Stepwise changes to a minibinder against a DUF3299 domain-containing protein

The target was a DUF3299 domain-containing protein from a Saprospiraceae bacterium.

Target sequence: MLFLISFTRSNPLCDHTTKNVLFQPDHIVHSHYFENVENGYIPTLTLHNQQLKIKDTINWKILNQLEYKEQEHDAYGTVMMPVFSKEVKAFDKKRVVIKGYILPVDRKTYALSKNVYAACFFCGKAGPETVMGLTFKESPGRIKMDTYATISGILKINGTDVEDWMYSLTDVEIIHMKE

Starting binder sequence: MDEILELQIDSLEELAEEFKNDPDDKLAEELSKRAEKAIEYYYSGDDESAAELIREVIKLYFVYEYKQIAKN

A model of the two together, with the target as the first chain:
């Protein structure tokens, strides 16, 4: 009997497989400081950008440094809200750089995800600490599901509003899209 | 948009069944109702209402996940 389900290519999406993703590098990073700096380089900007990448670069391991605290809500009962690590708190409200998969969540909303869509939060396969809501500085145009990118944005952490993203980035710019 | 919405609806169809399996949780009941309504909008051709309701479902889904963490 056939039970090789991992290769069926037929969905439901979150259920068994992902095949709706053709990895296509079809977006160009429009924030080209190096290209838009007339003659190659503005040394101060280059140094500042490199310092931002080193000093303000975060990753999913850092974002996974959290504990949960029990909290009672009139509408929802007992919930576990994140208590962020000292390192994560130090990045709050600062421009950070992070890599991940860009997931179009709906017509107006994108997320950055640690995981590809089939294994992500929206499929019930990973926790809320593995996604970030994205608000772009300028509309990025269409971005294909699971596009891997390096982005920068202003980090907002949320340990108090149960109806909002745990992590989000505002003023988002794409630095680099893979292929 | 159709490809993204279709993917979200497939996800909601599975999540809606999961929510129904938690009948004593008022939030799971609310999520199930909203997920089913979004699916209904989608199959009736009202993609805009489906997409808007999905955004609301995502917000409540964060709450649901915070509750599930307490159970694990």
């Amino acid at each position: 009997m056939l039970f090789l389900i991992s290769f069926t290519r037929s969905n439901p999406l979150c259920d068994h497989t992902t095949k709706n993703v053709l990895f296509q590098p079809d977006h160009i990073v429009h924030s080209h400081y190096f290209e838009n700096v007339e003659n190659g380089y503005i040394p101060t900007l280059t140094l500042h950008n490199q310092q931002l990448k080193i000093k303000d670069t975060i990753n999913w391991k850092i974002l996974n440094q959290l504990e949960y605290k029990e909290q009672e809500h009139d509408a929802y009962g007992t919930v576990m809200m994140p208590v962020f690590s000292k390192e994560v708190k130090a990045f709050d409200k600062k421009r950070v750089v992070i890599k991940g998969y860009i997931l179009p969540v709906d017509r107006k909303t994108y997320a950055l995800s640690k995981n590809v869509y089939a294994a992500c939060f929206f499929c019930g396969k990973a926790g809320p600490e593995t996604v970030m809501g994205l608000t772009f500085k300028e509309s990025p145009g269409r971005i294909k599901m699971d596009t891997y990118a390096t982005i920068s944005g202003i980090l907002k952490i949320n340990g108090t509003d149960v109806e909002d993203w745990m992590y989000s980035l505002t003023d988002v710019e794409i630095i680099h899209m893979k292929e | 948009m159709d490809e993204i919405l279709e993917l979200q609806i497939d996800s909601l169809e599975e999540l809606a069944e999961e929510f129904k399996n938690d009948p004593d949780d008022k939030l799971a009941e609310e999520l199930s109702k909203r997920a089913e309504k979004a699916i209904e909008y989608y199959y009736s051709g009202d993609d805009e209402s489906a997409a808007e309701l999905i955004r609301e479902v995502i917000k409540l889904y964060f709450v649901y996940e915070y509750k599930q963490i307490a159970k694990n």

All structures and binding outcomes described here were predicted by computer, and none was measured.

Design 1. E48->Q + K67->A replaced the starting binder's E48, salt-bridged to target R107, and K67, which touched target V79 and hydrogen-bonded to the Y76 backbone. The changes appeared to leave predicted affinity lower. The binder could not be placed reliably, perhaps because both polar links were removed. The starting sequence remained the current lead.

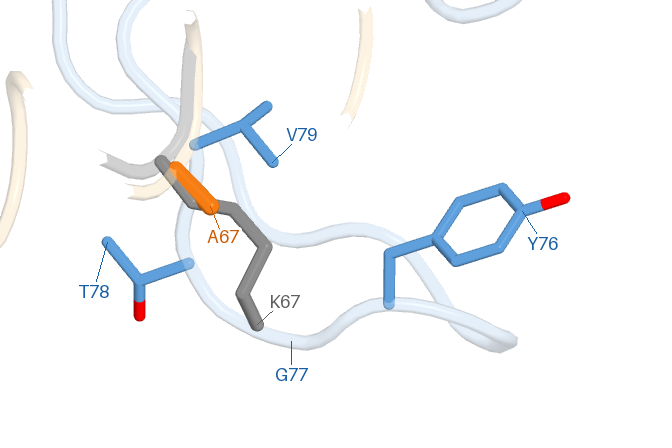
K67->A near target Y76 and V79, with the old side chain gray, the new one orange and target residues blue. Dashes in these pictures mark polar contacts in a single prediction; the text goes by what most predictions agree on, which may be fewer bonds.

Design 2. In E14->I + E65->M, binder E14 had grazed target C14 and D15, and E65 had rested against target F121 and P128. The pair yielded a tighter predicted binder, which became the current lead. I14 met target C14 and H16, while M65 kept the glutamate's partners. Removing negative charge beside these mostly nonpolar groups plausibly helped.

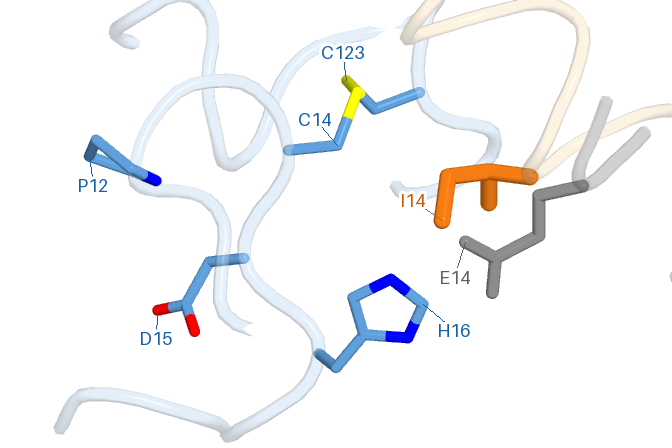
E14->I near target C14, D15 and H16.

Design 3. E13->D + L15->V + F62->D altered two marginal contacts and binder F62, which lay against target F121, P128, D164 and W165. The modelled effect was a much weaker interaction. No dependable binding geometry emerged, possibly because aspartate put a charge among hydrophobic rings and beside an acid.

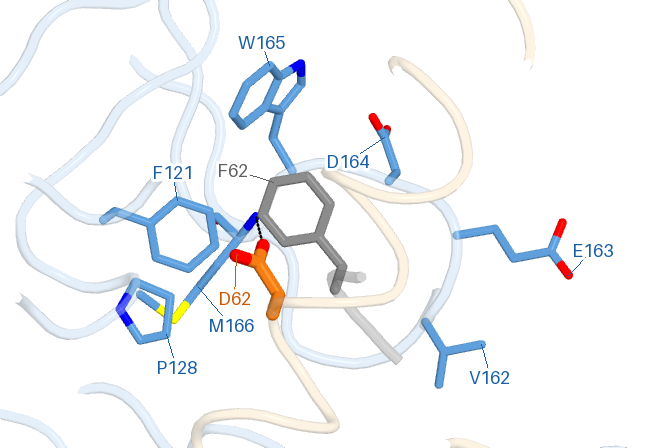
F62->D among target F121, P128, D164 and W165.

Design 4. Y61->L + M65->R changed two binder residues touching target F121; Y61 also hydrogen-bonded to its backbone, and M65 reached target P128. Once changed, the binder was predicted to grip more tightly, and it became the current lead. L61 retained target F121 and R65 retained P128, while the binder shifted to bring S11 against target C123 and I58 against target F122. This reseating may explain the gain.

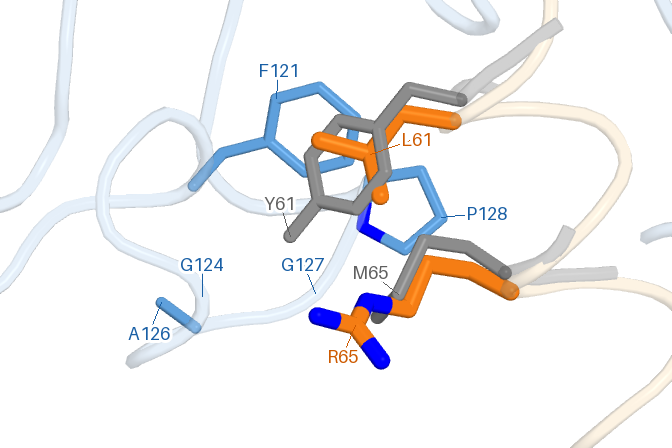
Y61->L + M65->R beside target F121 and P128.

Design 5. In E6->D + R65->E, binder E6 had no lasting partner and R65 leaned on target P128. The changes were expected to lower affinity sharply. E65 still met P128 and D6 stayed free, but binder Y66 lost target V79. The likelier cause was the carboxylate returning to a nonpolar surface, consistent with design 2.

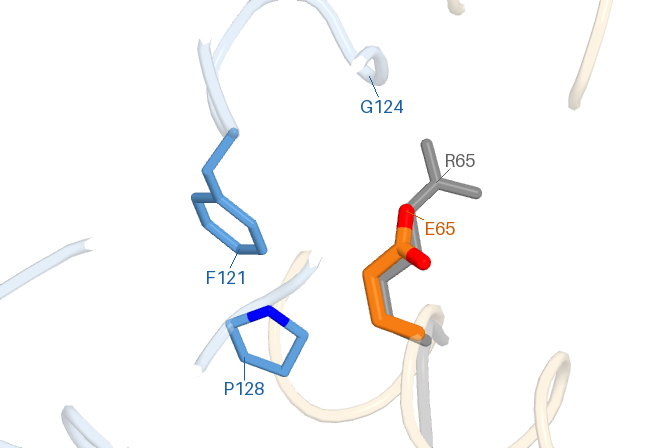
R65->E near target F121, G124 and P128.

Design 6. L7->E + D10->E + F62->E replaced binder L7, which contacted target Y117 and M145, D10, which skimmed target L13, and F62, seated among target F121, P128, V131 and W165. Predicted affinity came out far lower. E10 gained a salt bridge to target R9 and E62 a hydrogen bond to the target M166 backbone, but E7 lost Y117 and E62 lost V131 and W165. The polar links probably could not repay the loss of hydrophobic burial.

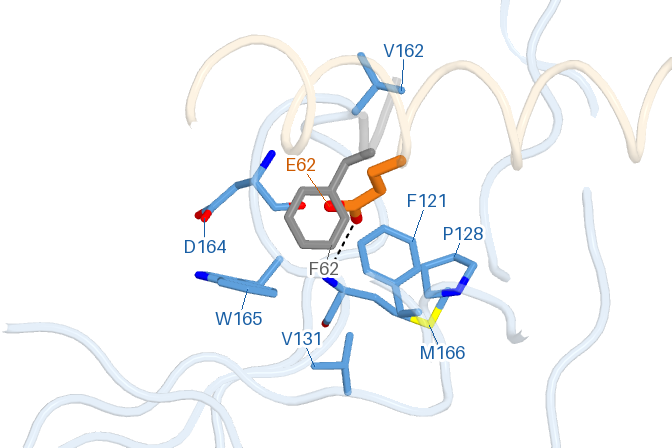
F62->E among target F121, P128, W165 and M166.

Design 7. Q8->R + F62->L changed binder Q8, hydrogen-bonded to the target V105 backbone, and F62 in its hydrophobic pocket. The result was computed to be about equivalent to the current lead, which was kept. R8 hydrogen-bonded to target P104, V105 and Y117, while L62 held target F121 and W165 but lost P128 and V131. Leucine may have been tolerated, or R8 may have offset its cost.

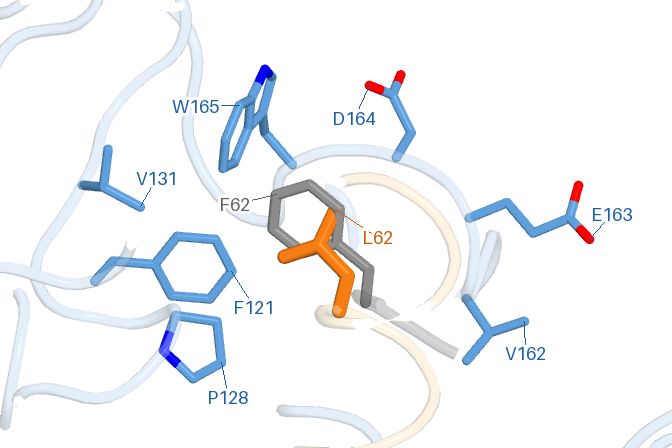
F62->L among target F121, P128, V131 and W165.

Design 8. In M1->E + L7->F, binder M1 had touched target D106 and R107, and L7 target Y117 and M145. The pair left the predicted interaction essentially alone and was not adopted. E1 only brushed target R142, and F7 preserved the leucine's contacts, suggesting a dispensable methionine and room for either hydrophobic side chain at position 7.

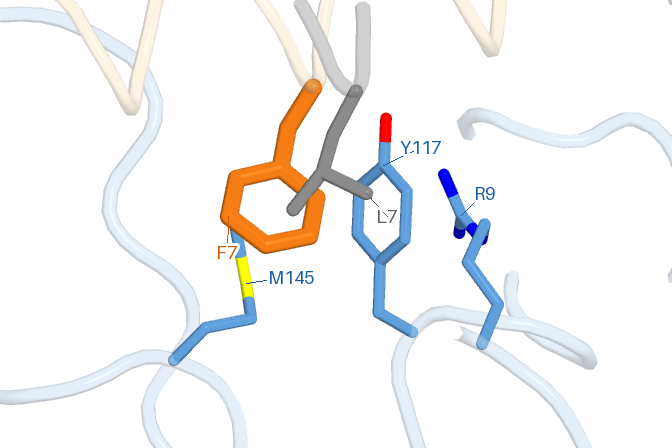
L7->F near target Y117 and M145.

Design 9. I14->E + L61->Y restored two starting residues where the binder touched target C14 and F121, respectively. With these in place, the modelled grip was far looser. The binder shifted: E14 had no stable partner, and S11, I58 and F62 lost target C123, F122 and P128, respectively. New hydrogen bonds from R65 to the target backbone apparently did not compensate.

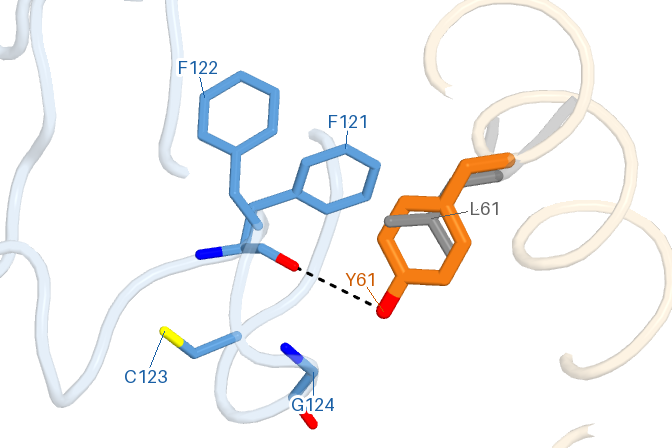
L61->Y beside target F121, F122 and C123.

Design 10. I4->A + Y42->F + I54->L changed binder I4, which contacted target P104, and two residues without persistent target contacts. The combination was expected to raise affinity and became the current lead. A4 kept P104 and L54 reached target V105, while binder Q8 traded its hydrogen bond to V105 for close contact with target V105, Y117 and F122. A snugger fit around V105 was a plausible cause.

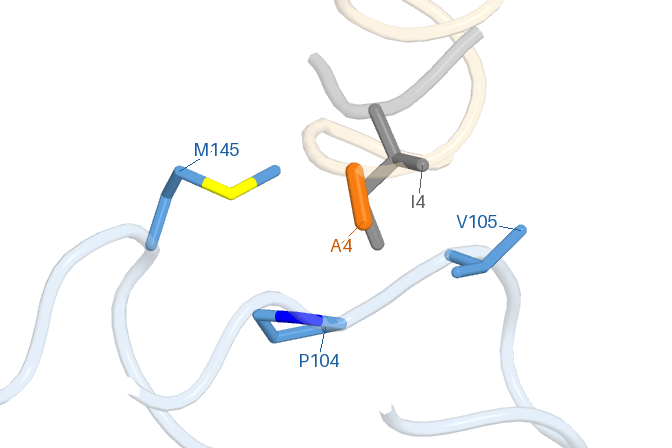
I4->A near target P104, V105 and M145.

Design 11. S11->Y + F62->I + R65->E replaced binder S11, which hydrogen-bonded to target Y117 and touched C123, the pocket residue F62, and R65 beside target P128. Computed affinity appeared lower. In a shifted complex, Y11 met target C14, F122 and C123 without the Y117 bond, I62 lost target P128 and V131, and E65 lay against target F121. Poorer pocket filling and the acid at position 65 could both have contributed.

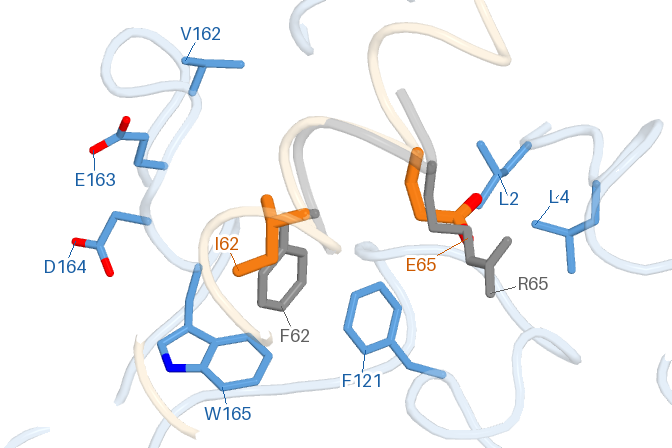
F62->I + R65->E near target F121, D164 and W165, with the old binder superposed on the new pose.

Design 12. In Q8->N + Y41->T + A70->G, binder Q8 had contacted target V105, Y117 and F122, A70 had met target T78 to M80, and Y41 had no regular partner. The changes gave a tighter predicted binder, which became the current lead. N8 hydrogen-bonded to target Y117 and the P104 and V105 backbones. G70 largely withdrew, while binder K67 gained bonds to the target Y76 and T78 backbones. Better hydrogen bonding at either site may have been responsible.

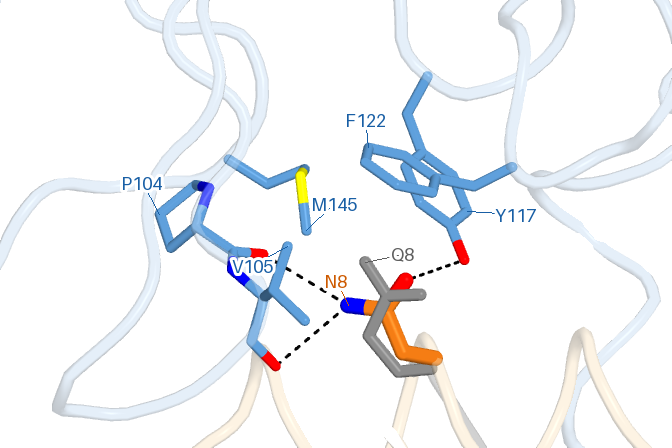
Q8->N near target P104, V105 and Y117, with the old binder superposed on the new pose.

Design 13. I14->R + I58->V changed binder I14, by then only grazing target C14, and I58, which rested on target V105 and F122. The predicted interaction was little affected, and the current lead stood. R14 brushed target C123, and V58 kept F122 alone. Position 14 seemed not to need a hydrophobic residue, so any earlier benefit there may have come from removing glutamate.

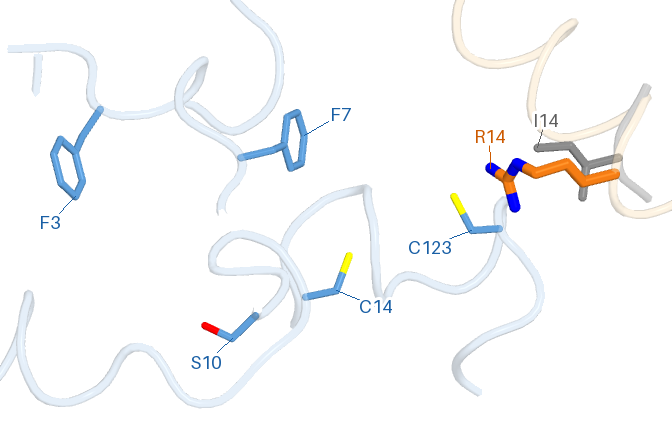
I14->R near target C14 and C123.

Design 14. E48->Q + I58->P + G70->A altered binder E48 and G70, in glancing contact with target K108 and M80, respectively, and I58, set against target V105 and F122. After these changes, the binder was predicted to hold far more loosely. A70 met M80, but P58 lost its partners, and binder A51 and L54 left target D106 and V105. Proline, which cannot donate a backbone hydrogen bond, probably distorted the third helix.

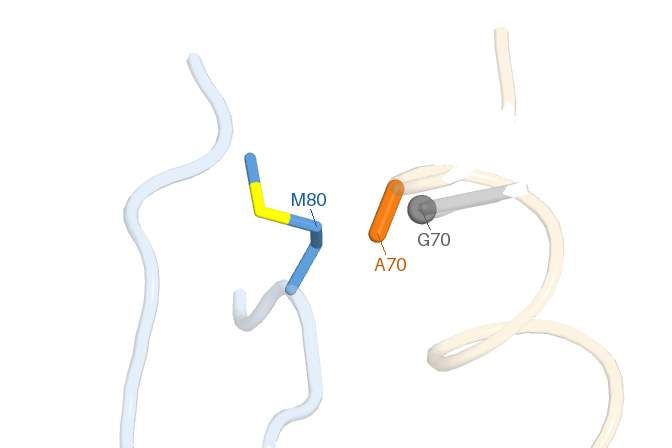
G70->A beside target M80.

Design 15. N8->W + L27->F replaced binder N8, hydrogen-bonded to target P104, V105 and Y117, and L27, which scarcely reached target Y76. The changes were expected to lower affinity. W8 spread over target V105, Y117, F122 and M145 but kept only the P104 bond, and F27 settled against Y76. Binder E3 also lost its salt bridge to target R142. The added bulk seemingly did not make up for the lost polar interactions.

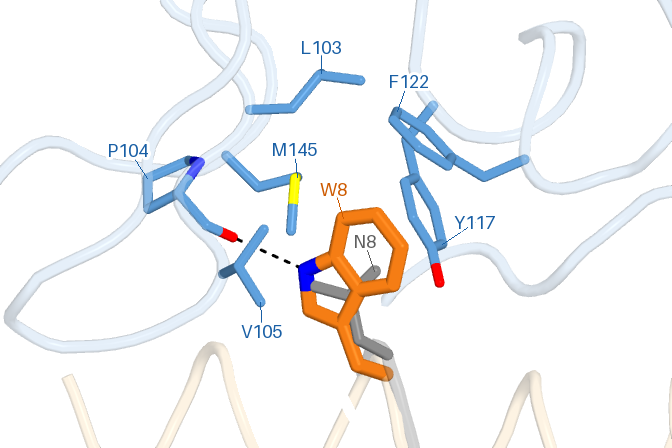
N8->W among target P104, V105, Y117, F122 and M145.

Design 16. In L5->Y + F62->Y, binder L5 had lightly touched target V105, and F62 had occupied the pocket containing target V131. Predicted affinity ended up far lower. Y62 lost V131, Y5 met target D106, and binder A51, L54 and I58 lost their contacts with target V105 or D106. The hydroxyl of Y62 may have suited the pocket poorly, or Y5 may have crowded the third helix.

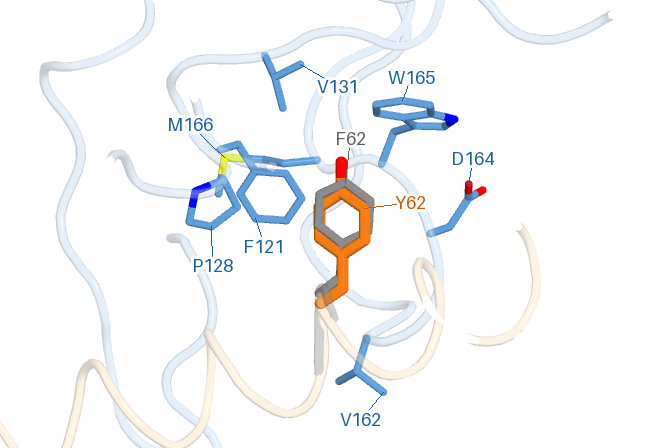
F62->Y among target F121, P128, V131 and W165.

Design 12 was the best overall and was predicted to bind far more tightly than the starting binder. It carried I4->A + Q8->N + E14->I + Y41->T + Y42->F + I54->L + Y61->L + E65->R + A70->G.

Final binder sequence: MDEALELNIDSLEILAEEFKNDPDDKLAEELSKRAEKAIETFYSGDDESAAELLREVIKLLFVYRYKQIGKN

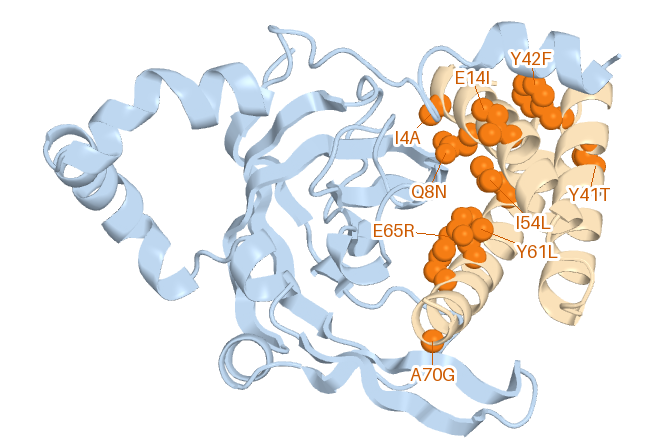
The final complex, with the target pale blue, the binder pale orange and side chains differing from the start as orange spheres.

Because changes were always made in groups, preferences at single positions remained inferences. On the binder's third helix, the predictions favored F62 in the pocket formed by target F121, P128, V131 and W165, supported by aliphatic residues at positions 54, 58 and 61 against target V105, F122 and F121. Arginine or methionine was preferred to glutamate at position 65. Binder K67 bonded to the target backbone, while R55, V63 and Y66 made contacts but were never varied.

On the first helix, the predictions favored a small residue at position 4, a hydrophobic one at 7, and compact hydrogen-bonding residues at 8 and 11 facing target Y117, with N8 also reaching the P104 and V105 backbones. They disfavored designs with acids at binder positions 7, 14, 62 or 65, large aromatics at 5, 8 or 11, or proline at 58. At position 62, tyrosine and isoleucine also accompanied weaker predicted binding, and leucine was the only replacement in a design that held level.